Engineer: This site on the U6 snRNA-associated Sm-like protein LSm3 from Hanseniaspora mixes greasy side chains with charged and polar groups. How does a binder cover the former while satisfying the latter?

The target: MSNNHTLDKKKNDLVPLDTLRLNLDMPVTVKLRDCRELRGTLQAFDNHCNLVLSDCVETVFKINDETDKIEILESNESEMLVVRGDNVLLLTT

The starting 83-residue minibinder: GLSERRPPVYLLPFRNPDGSVRIIFLFSADPEEAIEEIEATFGAEVEVLAENTIRLTQTFDDGSTETRDITFDDGEPTVTEVN

This is the structural model for those sequences.
Amino acid sequence: MSNNHTLDKKKNDLVPLDTLRLNLDMPVTVKLRDCRELRGTLQAFDNHCNLVLSDCVETVFKINDETDKIEILESNESEMLVVRGDNVLLLTT
Amino acid sequence: GLSERRPPVYLLPFRNPDGSVRIIFLFSADPEEAIEEIEATFGAEVEVLAENTIRLTQTFDDGSTETRDITFDDGEPTVTEVN
Repeated sequence: MSNNHTLDKKKNDLVPLDTLRLNLDMPVTVKLRDCRELRGTLQAFDNHCNLVLSDCVETVFKINDETDKIEILESNESEMLVVRGDNVLLLTT
Repeated sequence: GLSERRPPVYLLPFRNPDGSVRIIFLFSADPEEAIEEIEATFGAEVEVLAENTIRLTQTFDDGSTETRDITFDDGEPTVTEVN
């Protein structure tokens, strides 16, 4: 019963990536830890969660000092972006 | 420069404001790191209950709310509905 939790750790890490594979070649939204958001097509990823996105729109945000509201600072387009896995906070479809 | 570290990745069961099912990949095991992004992304209120547990309150288009506790463990979170 309780004896399996220590051996399942590596298996559990792989299950989310197996599910992510179902989203290859599909649009995704990626929120980064440095106040940026990417929208693009998921082309590839590896076991360290480095991502390759195509046809990307990058949105850079800032916090308005006066209102504490989040504002768009700039928007950039790229045909292909490689995203470091350690900068990825959240991905949704 | 690519990351050579394997970050934790969790699947979080969420619902869109219209009630349809949505899957979210969270690349953090630290609830404090993700709170602001979860609140901003989903219009949800987040409360940290414990080191690995958060409470989410979602408001839907019809004004109703649902509250769920999410406990992060190795690989997949455990979701508990709060009465």

Analyst: It pairs its second strand with a target strand and lays its N-terminal loop over a more polar patch. All structures and binding outcomes here are predicted, not measured.

Engineer: Binder Val9 rests on target Pro16, and binder Glu37 on target Leu89. Could V9I with E37I boost binding?

Analyst: No, predicted binding falls, and no reliable pose emerges. Isoleucine may crowd the proline, or the glutamate's charge may be missed. The start stays the running best, and mutations carry forward only if they improve on the running best.

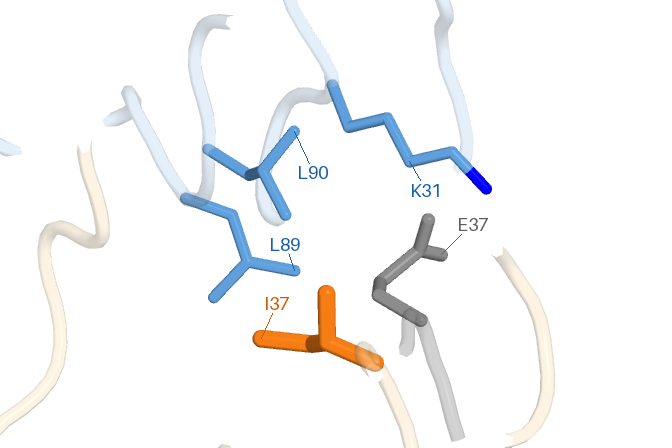
E37I with target Lys31, Leu89 and Leu90, showing the old side chain in gray, the new in orange and target residues in blue. Here and below, any dashes link polar atoms that lie close in one sampled model; the text goes by what most predictions agree on, which may be fewer bonds.

Engineer: Binder Ser3 makes a backbone hydrogen bond to target Asn50 and touches target Gly85 and Asp86. Does a mutant with S3N and E37I hold on as well as before?

Analyst: No, it is predicted to hold far less well. Its placement is uncertain. Asparagine may be too large for the serine's niche, but E37I could contribute.

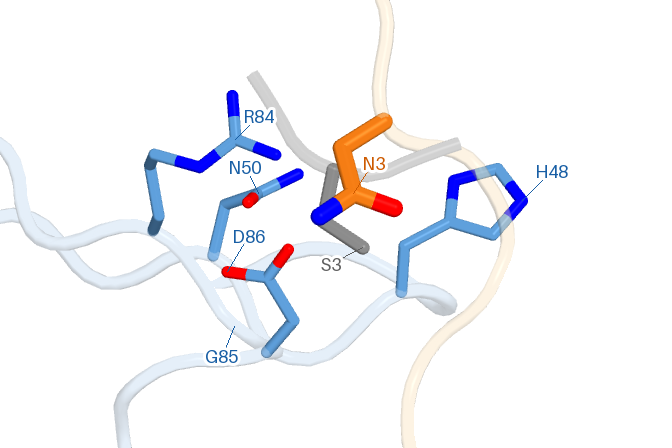
S3N overlaid on the earlier pose, with target His48, Asn50, Arg84, Gly85 and Asp86.

Engineer: Binder Phe25, on the second strand, lies against target Thr19, Leu20 and Leu91, while binder Asp74 has no stable contact. Tell me what F25I with D74N does to affinity.

Analyst: It lowers predicted affinity sharply, leaving no dependable pose. Isoleucine probably cannot span the target's helix and strand as the ring does, though its effect isn't isolated.

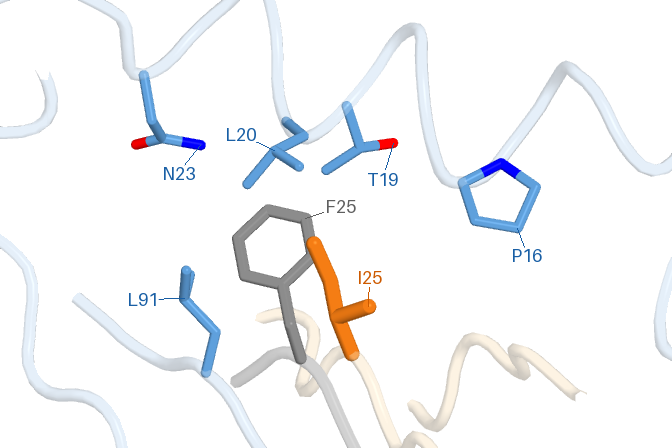
F25I with target Pro16, Thr19, Leu20, Asn23 and Leu91.

Engineer: In the binder's loops, Arg6 grazes target Asp13, Asn47 and His48, and Ser28 grazes target Arg33 and Leu89. Is R6H with S28D better, worse or a tie?

Analyst: Far worse, by prediction. No convincing complex forms, and such faint original contacts don't explain the loss.

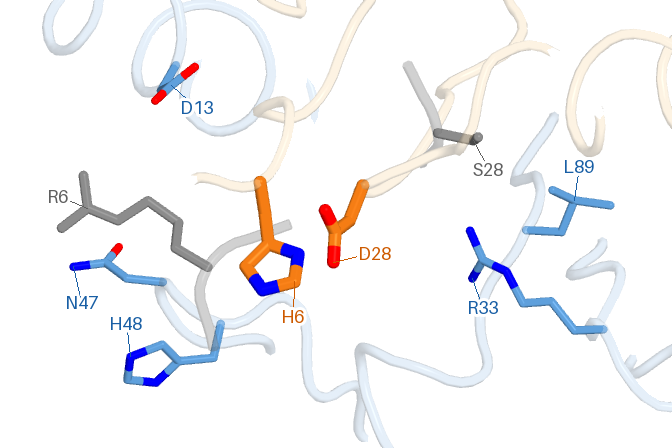
R6H and S28D overlaid on the earlier pose, with target Asp13, Arg33, Asn47, His48 and Leu89.

Engineer: Binder Leu2 leans on target Asn50, and binder Arg5 brushes target His48. Which way does affinity move with L2K and R5Y?

Analyst: Downward, in the prediction, with the pose unresolved. Charged lysine may be a poor substitute for leucine's branched packing surface, though the tyrosine could also be responsible.

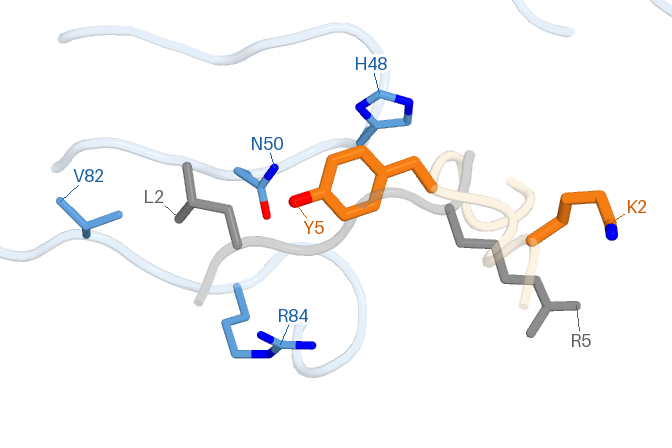
L2K and R5Y overlaid on the earlier pose, with target His48, Asn50, Val82 and Arg84.

Engineer: Binder Leu2 and Ser3 both meet target Asn50. Could L2V with S3Q strengthen binding?

Analyst: No, binding is expected to weaken. Without a trustworthy pose, I can only suggest that valine falls short or glutamine crowds the loop.

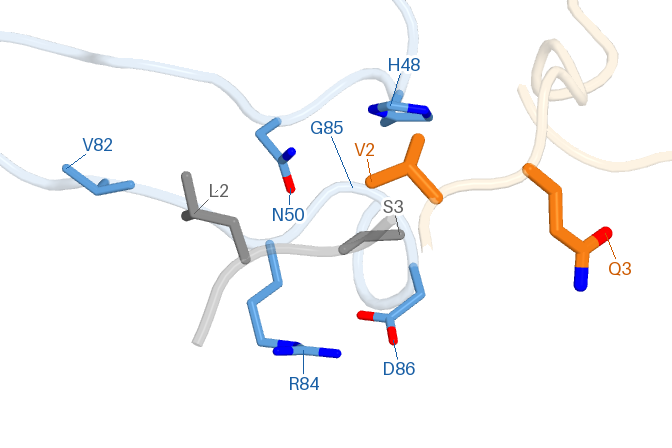
L2V and S3Q overlaid on the earlier pose, with target residues including Asn50, Gly85 and Asp86.

Engineer: Binder Arg22, on the second strand, hydrogen-bonds to target Thr92. With R22D, plus L2K beside target Asn50, does the binder hold on as well?

Analyst: No, its predicted hold is much weaker and its position unclear. Aspartate reverses the charge and may not reach the threonine, although L2K could share the blame.

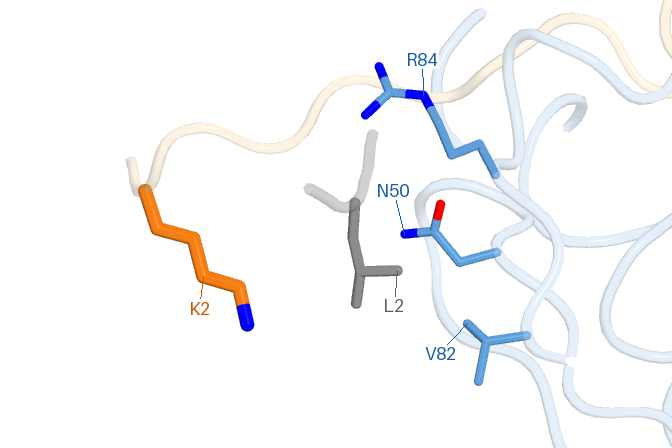
L2K overlaid on the earlier pose, with target Asn50, Val82 and Arg84.

Engineer: Binder Ser3 sits against target Gly85 and Asp86, whereas binder Gly75 has no lasting contact. What does S3Y with G75Q do to affinity?

Analyst: It lowers computed affinity, and the pose is doubtful. Like asparagine and glutamine, tyrosine is larger than serine, so limited room is a plausible cause.

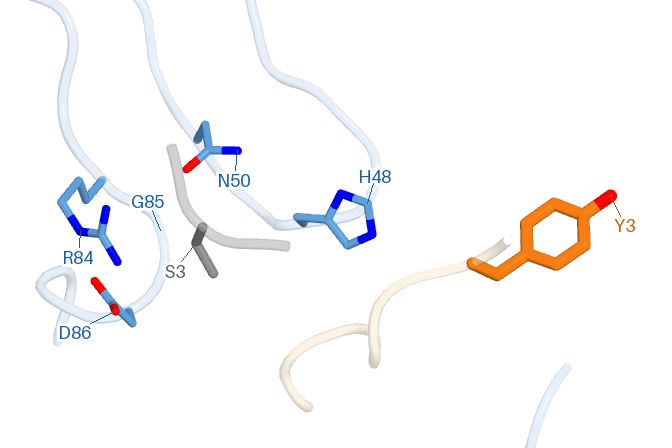
S3Y overlaid on the earlier pose, with target His48, Asn50, Arg84, Gly85 and Asp86.

Engineer: Binder Phe27, just past the second strand, nestles against target Cys49 and Val88 through Leu91. Binder Phe42 makes no regular contact. How would you tag F27G with F42I: better, worse or tie?

Analyst: Roughly a predicted tie, so the start remains the running best. Binder Gly27 only skims target Arg33, and the binder sits differently. That new arrangement may compensate, so the ring could still matter in the original pose.

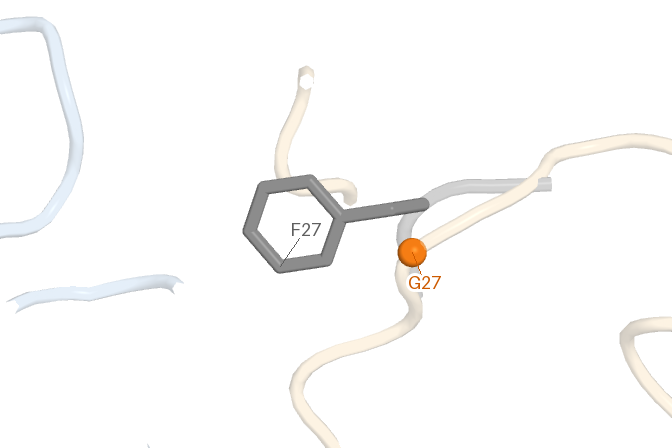
F27G, with the old binder overlaid on the new pose.

Engineer: Binder Phe25 covers target Leu20 and Leu91, and binder Glu37 touches target Leu89. Where does affinity go with F25N and E37I?

Analyst: Steeply downward, as modelled, with no credible pose. Asparagine, like isoleucine, lacks the broad ring that seems to suit target Leu20 and Leu91, though E37I again confounds the comparison.

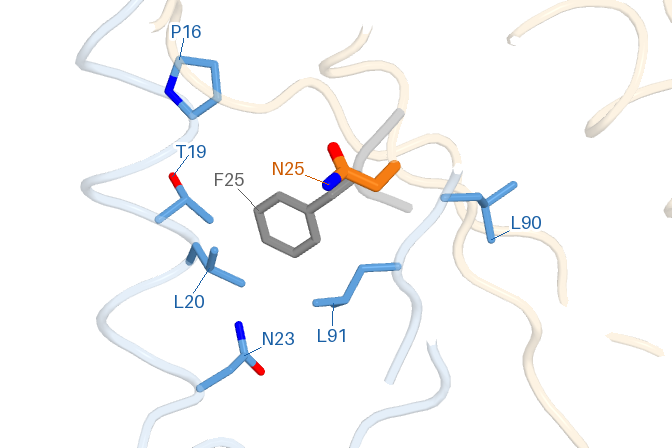
F25N overlaid on the earlier pose, with target residues including Thr19, Leu20 and Leu91.

Engineer: Binder Ile24 contacts target Leu90, and binder Leu26 just reaches target Leu89. Could I24L with L26Y improve binding?

Analyst: No, predicted binding drops, and the binder cannot be placed reliably. Isoleucine's beta branching favors strands, so losing it may loosen the pairing, or tyrosine may fit poorly.

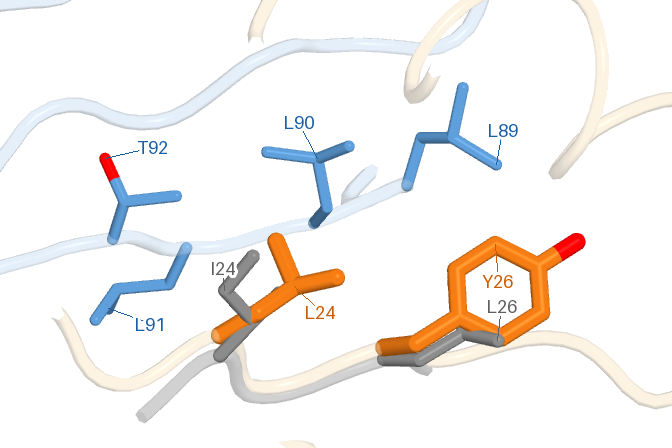
I24L and L26Y with target Leu89, Leu90, Leu91 and Thr92.

Engineer: Binder Arg22 hydrogen-bonds to target Thr92, while binder Ile23 lightly touches target Thr92 and Thr93. Does the mutant with R22S and I23Y keep its grip?

Analyst: No, its computed grip is weaker, with no settled pose. Serine, like aspartate, may be too short to replace arginine's hydrogen bond, and tyrosine adds bulk next door.

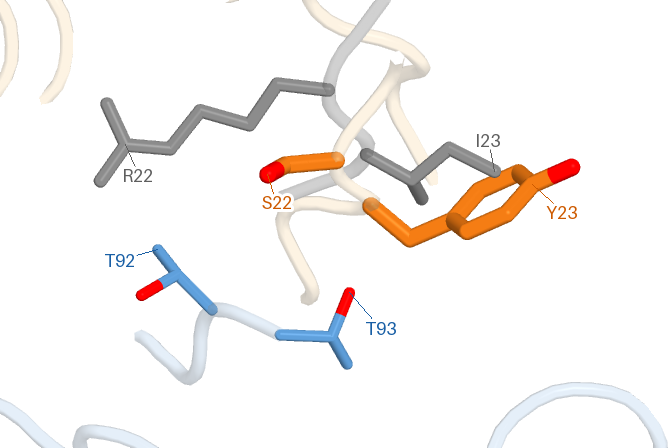
R22S and I23Y with target Thr92 and Thr93.

Engineer: In the binder's N-terminal loop, Leu2 lies against target Asn50 and Val9 against target Pro16. Tell me what L2S with V9H does to affinity.

Analyst: It lowers predicted affinity, and no clear pose results. Both mutations swap a greasy side chain for a polar one, so either could weaken the loop's packing.

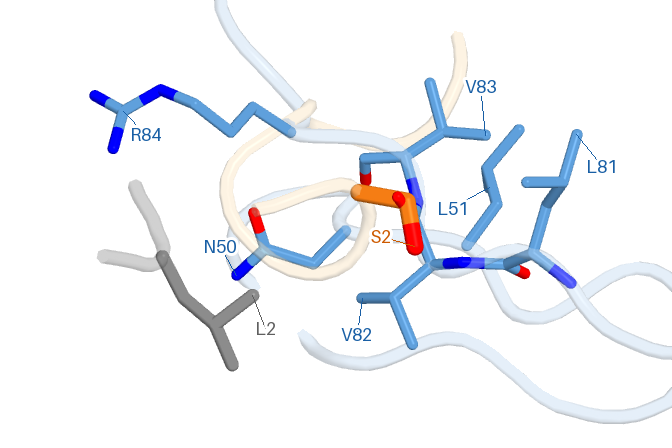
L2S overlaid on the earlier pose, with target residues including Asn50, Val82 and Arg84.

Engineer: Binder Arg6 grazes target Asp13, Asn47 and His48, and binder Phe42 lies in a loop without lasting contact. Tag the mutant with R6S and F42P: better, worse or tie.

Analyst: Far better, by prediction, making this the running best. Binder Ser6 hydrogen-bonds to target His48, while binder Pro42 has no stable contact. Backbone hydrogen bonds appear from binder Arg5 to target His48 and from binder Ile23 to target Thr93. Meanwhile, binder Pro7 stops resting on that histidine, and target Arg33 loses its hydrogen bond with binder Phe27 and its salt bridge with binder Glu33. Serine, smaller than arginine or histidine, may let the loop settle closer, but proline could also help by reshaping its own loop.

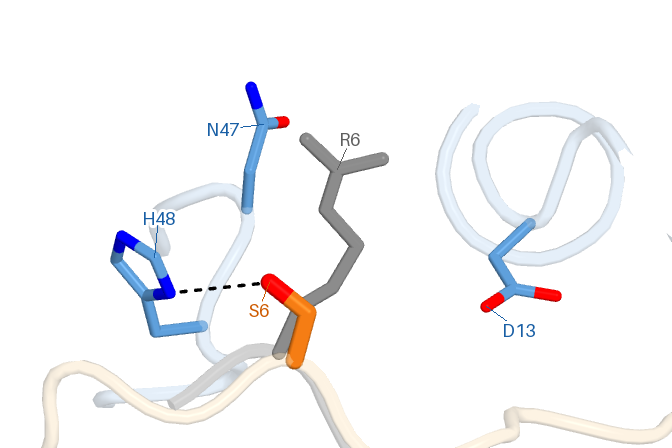
R6S with target Asp13, Asn47 and His48.

Engineer: In that running best, binder Leu2 contacts target Asn50, and binder Pro7 rests on target Cys49. Which direction does affinity move with L2Q and P7S?

Analyst: Sharply downward, as computed, so neither mutation is kept. The pose is unreliable. Losing proline may make the loop too flexible, and glutamine may fail to reproduce leucine's fit.

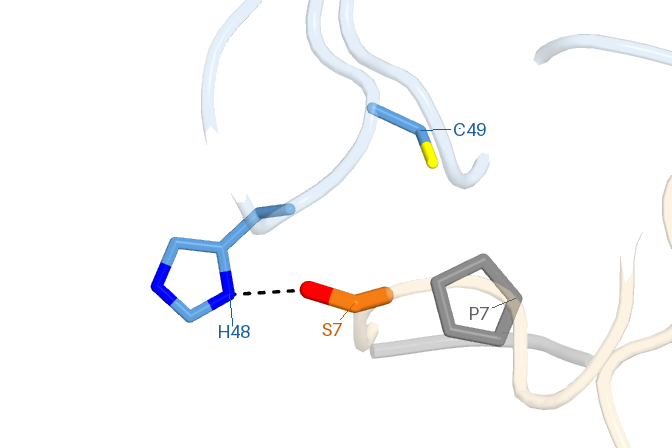
P7S with target His48 and Cys49.

Engineer: Binder Pro13, on the first strand, has no regular target contact, and binder Ile23 makes backbone hydrogen bonds with target Thr93. Could P13I with I23L boost binding?

Analyst: Yes, predicted binding improves, and this mutant becomes the running best. Binder Leu23 keeps the bonds to target Thr93 and adds a backbone hydrogen bond to target Thr92, while binder Ile13 makes no lasting contact. Binder Pro7 regains target His48, binder Phe25 reaches target Pro16, and binder Leu26 settles against target Leu90. Removing a proline may regularize the binder's sheet, or leucine may ease the strand pairing; neither effect is isolated.

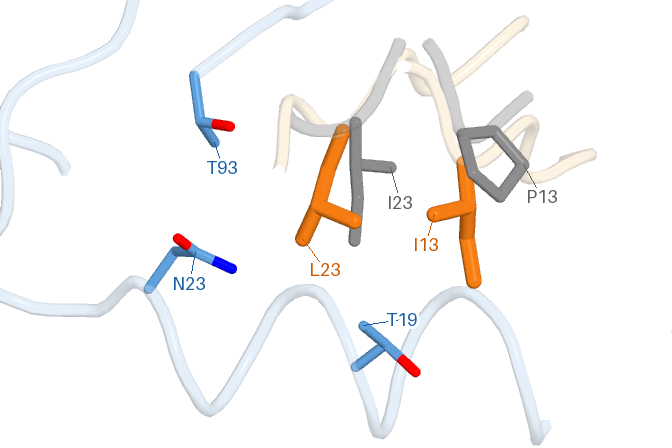
I23L and P13I with target Thr19, Asn23 and Thr93.

Engineer: Which design is best overall?

Analyst: The one carrying R6S, P13I, I23L and F42P. It is predicted to bind far better than the start, with moderate confidence in its interface.

Its sequence: GLSERSPPVYLLIFRNPDGSVRLIFLFSADPEEAIEEIEATPGAEVEVLAENTIRLTQTFDDGSTETRDITFDDGEPTVTEVN

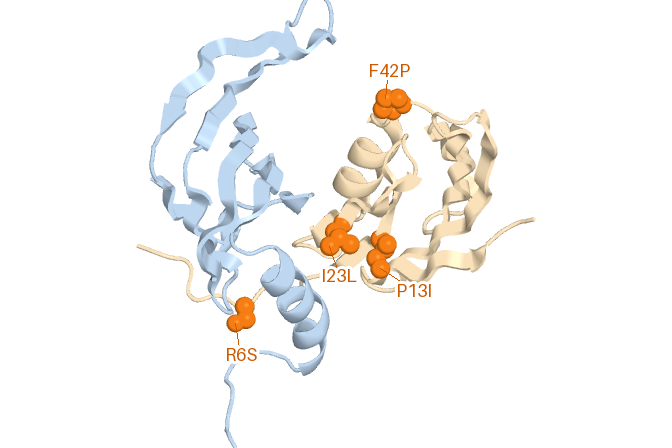
The whole final complex, with the target in pale blue, the binder in pale orange and the side chains that differ from the start as orange spheres.

Engineer: So what does this target want from a binder?

Analyst: The predictions favor backbone pairing with target Leu89, Leu91 and Thr93, supported by greasy side chains. In the binder, that means a broad ring at Phe25 bridging the target's helix and strand, aliphatic Leu23, Ile24 and Leu26, and a long hydrogen-bond donor at Arg22. Binder Phe27 packs widely in this pose, though a repositioned mutant ties without it. Binder Val9 and Leu11 cover target Pro16, and binder Glu37 forms a salt bridge with target Lys31.

Around target His48 through Asn50, the predictions favor a binder loop with leucine at position 2, small serines at 3 and 6, and proline at 7. They disfavor mutants with bulk at binder positions 3 or 6, short side chains at 22, or no ring at 25. Because the mutations all come in pairs, each single-position preference remains an inference.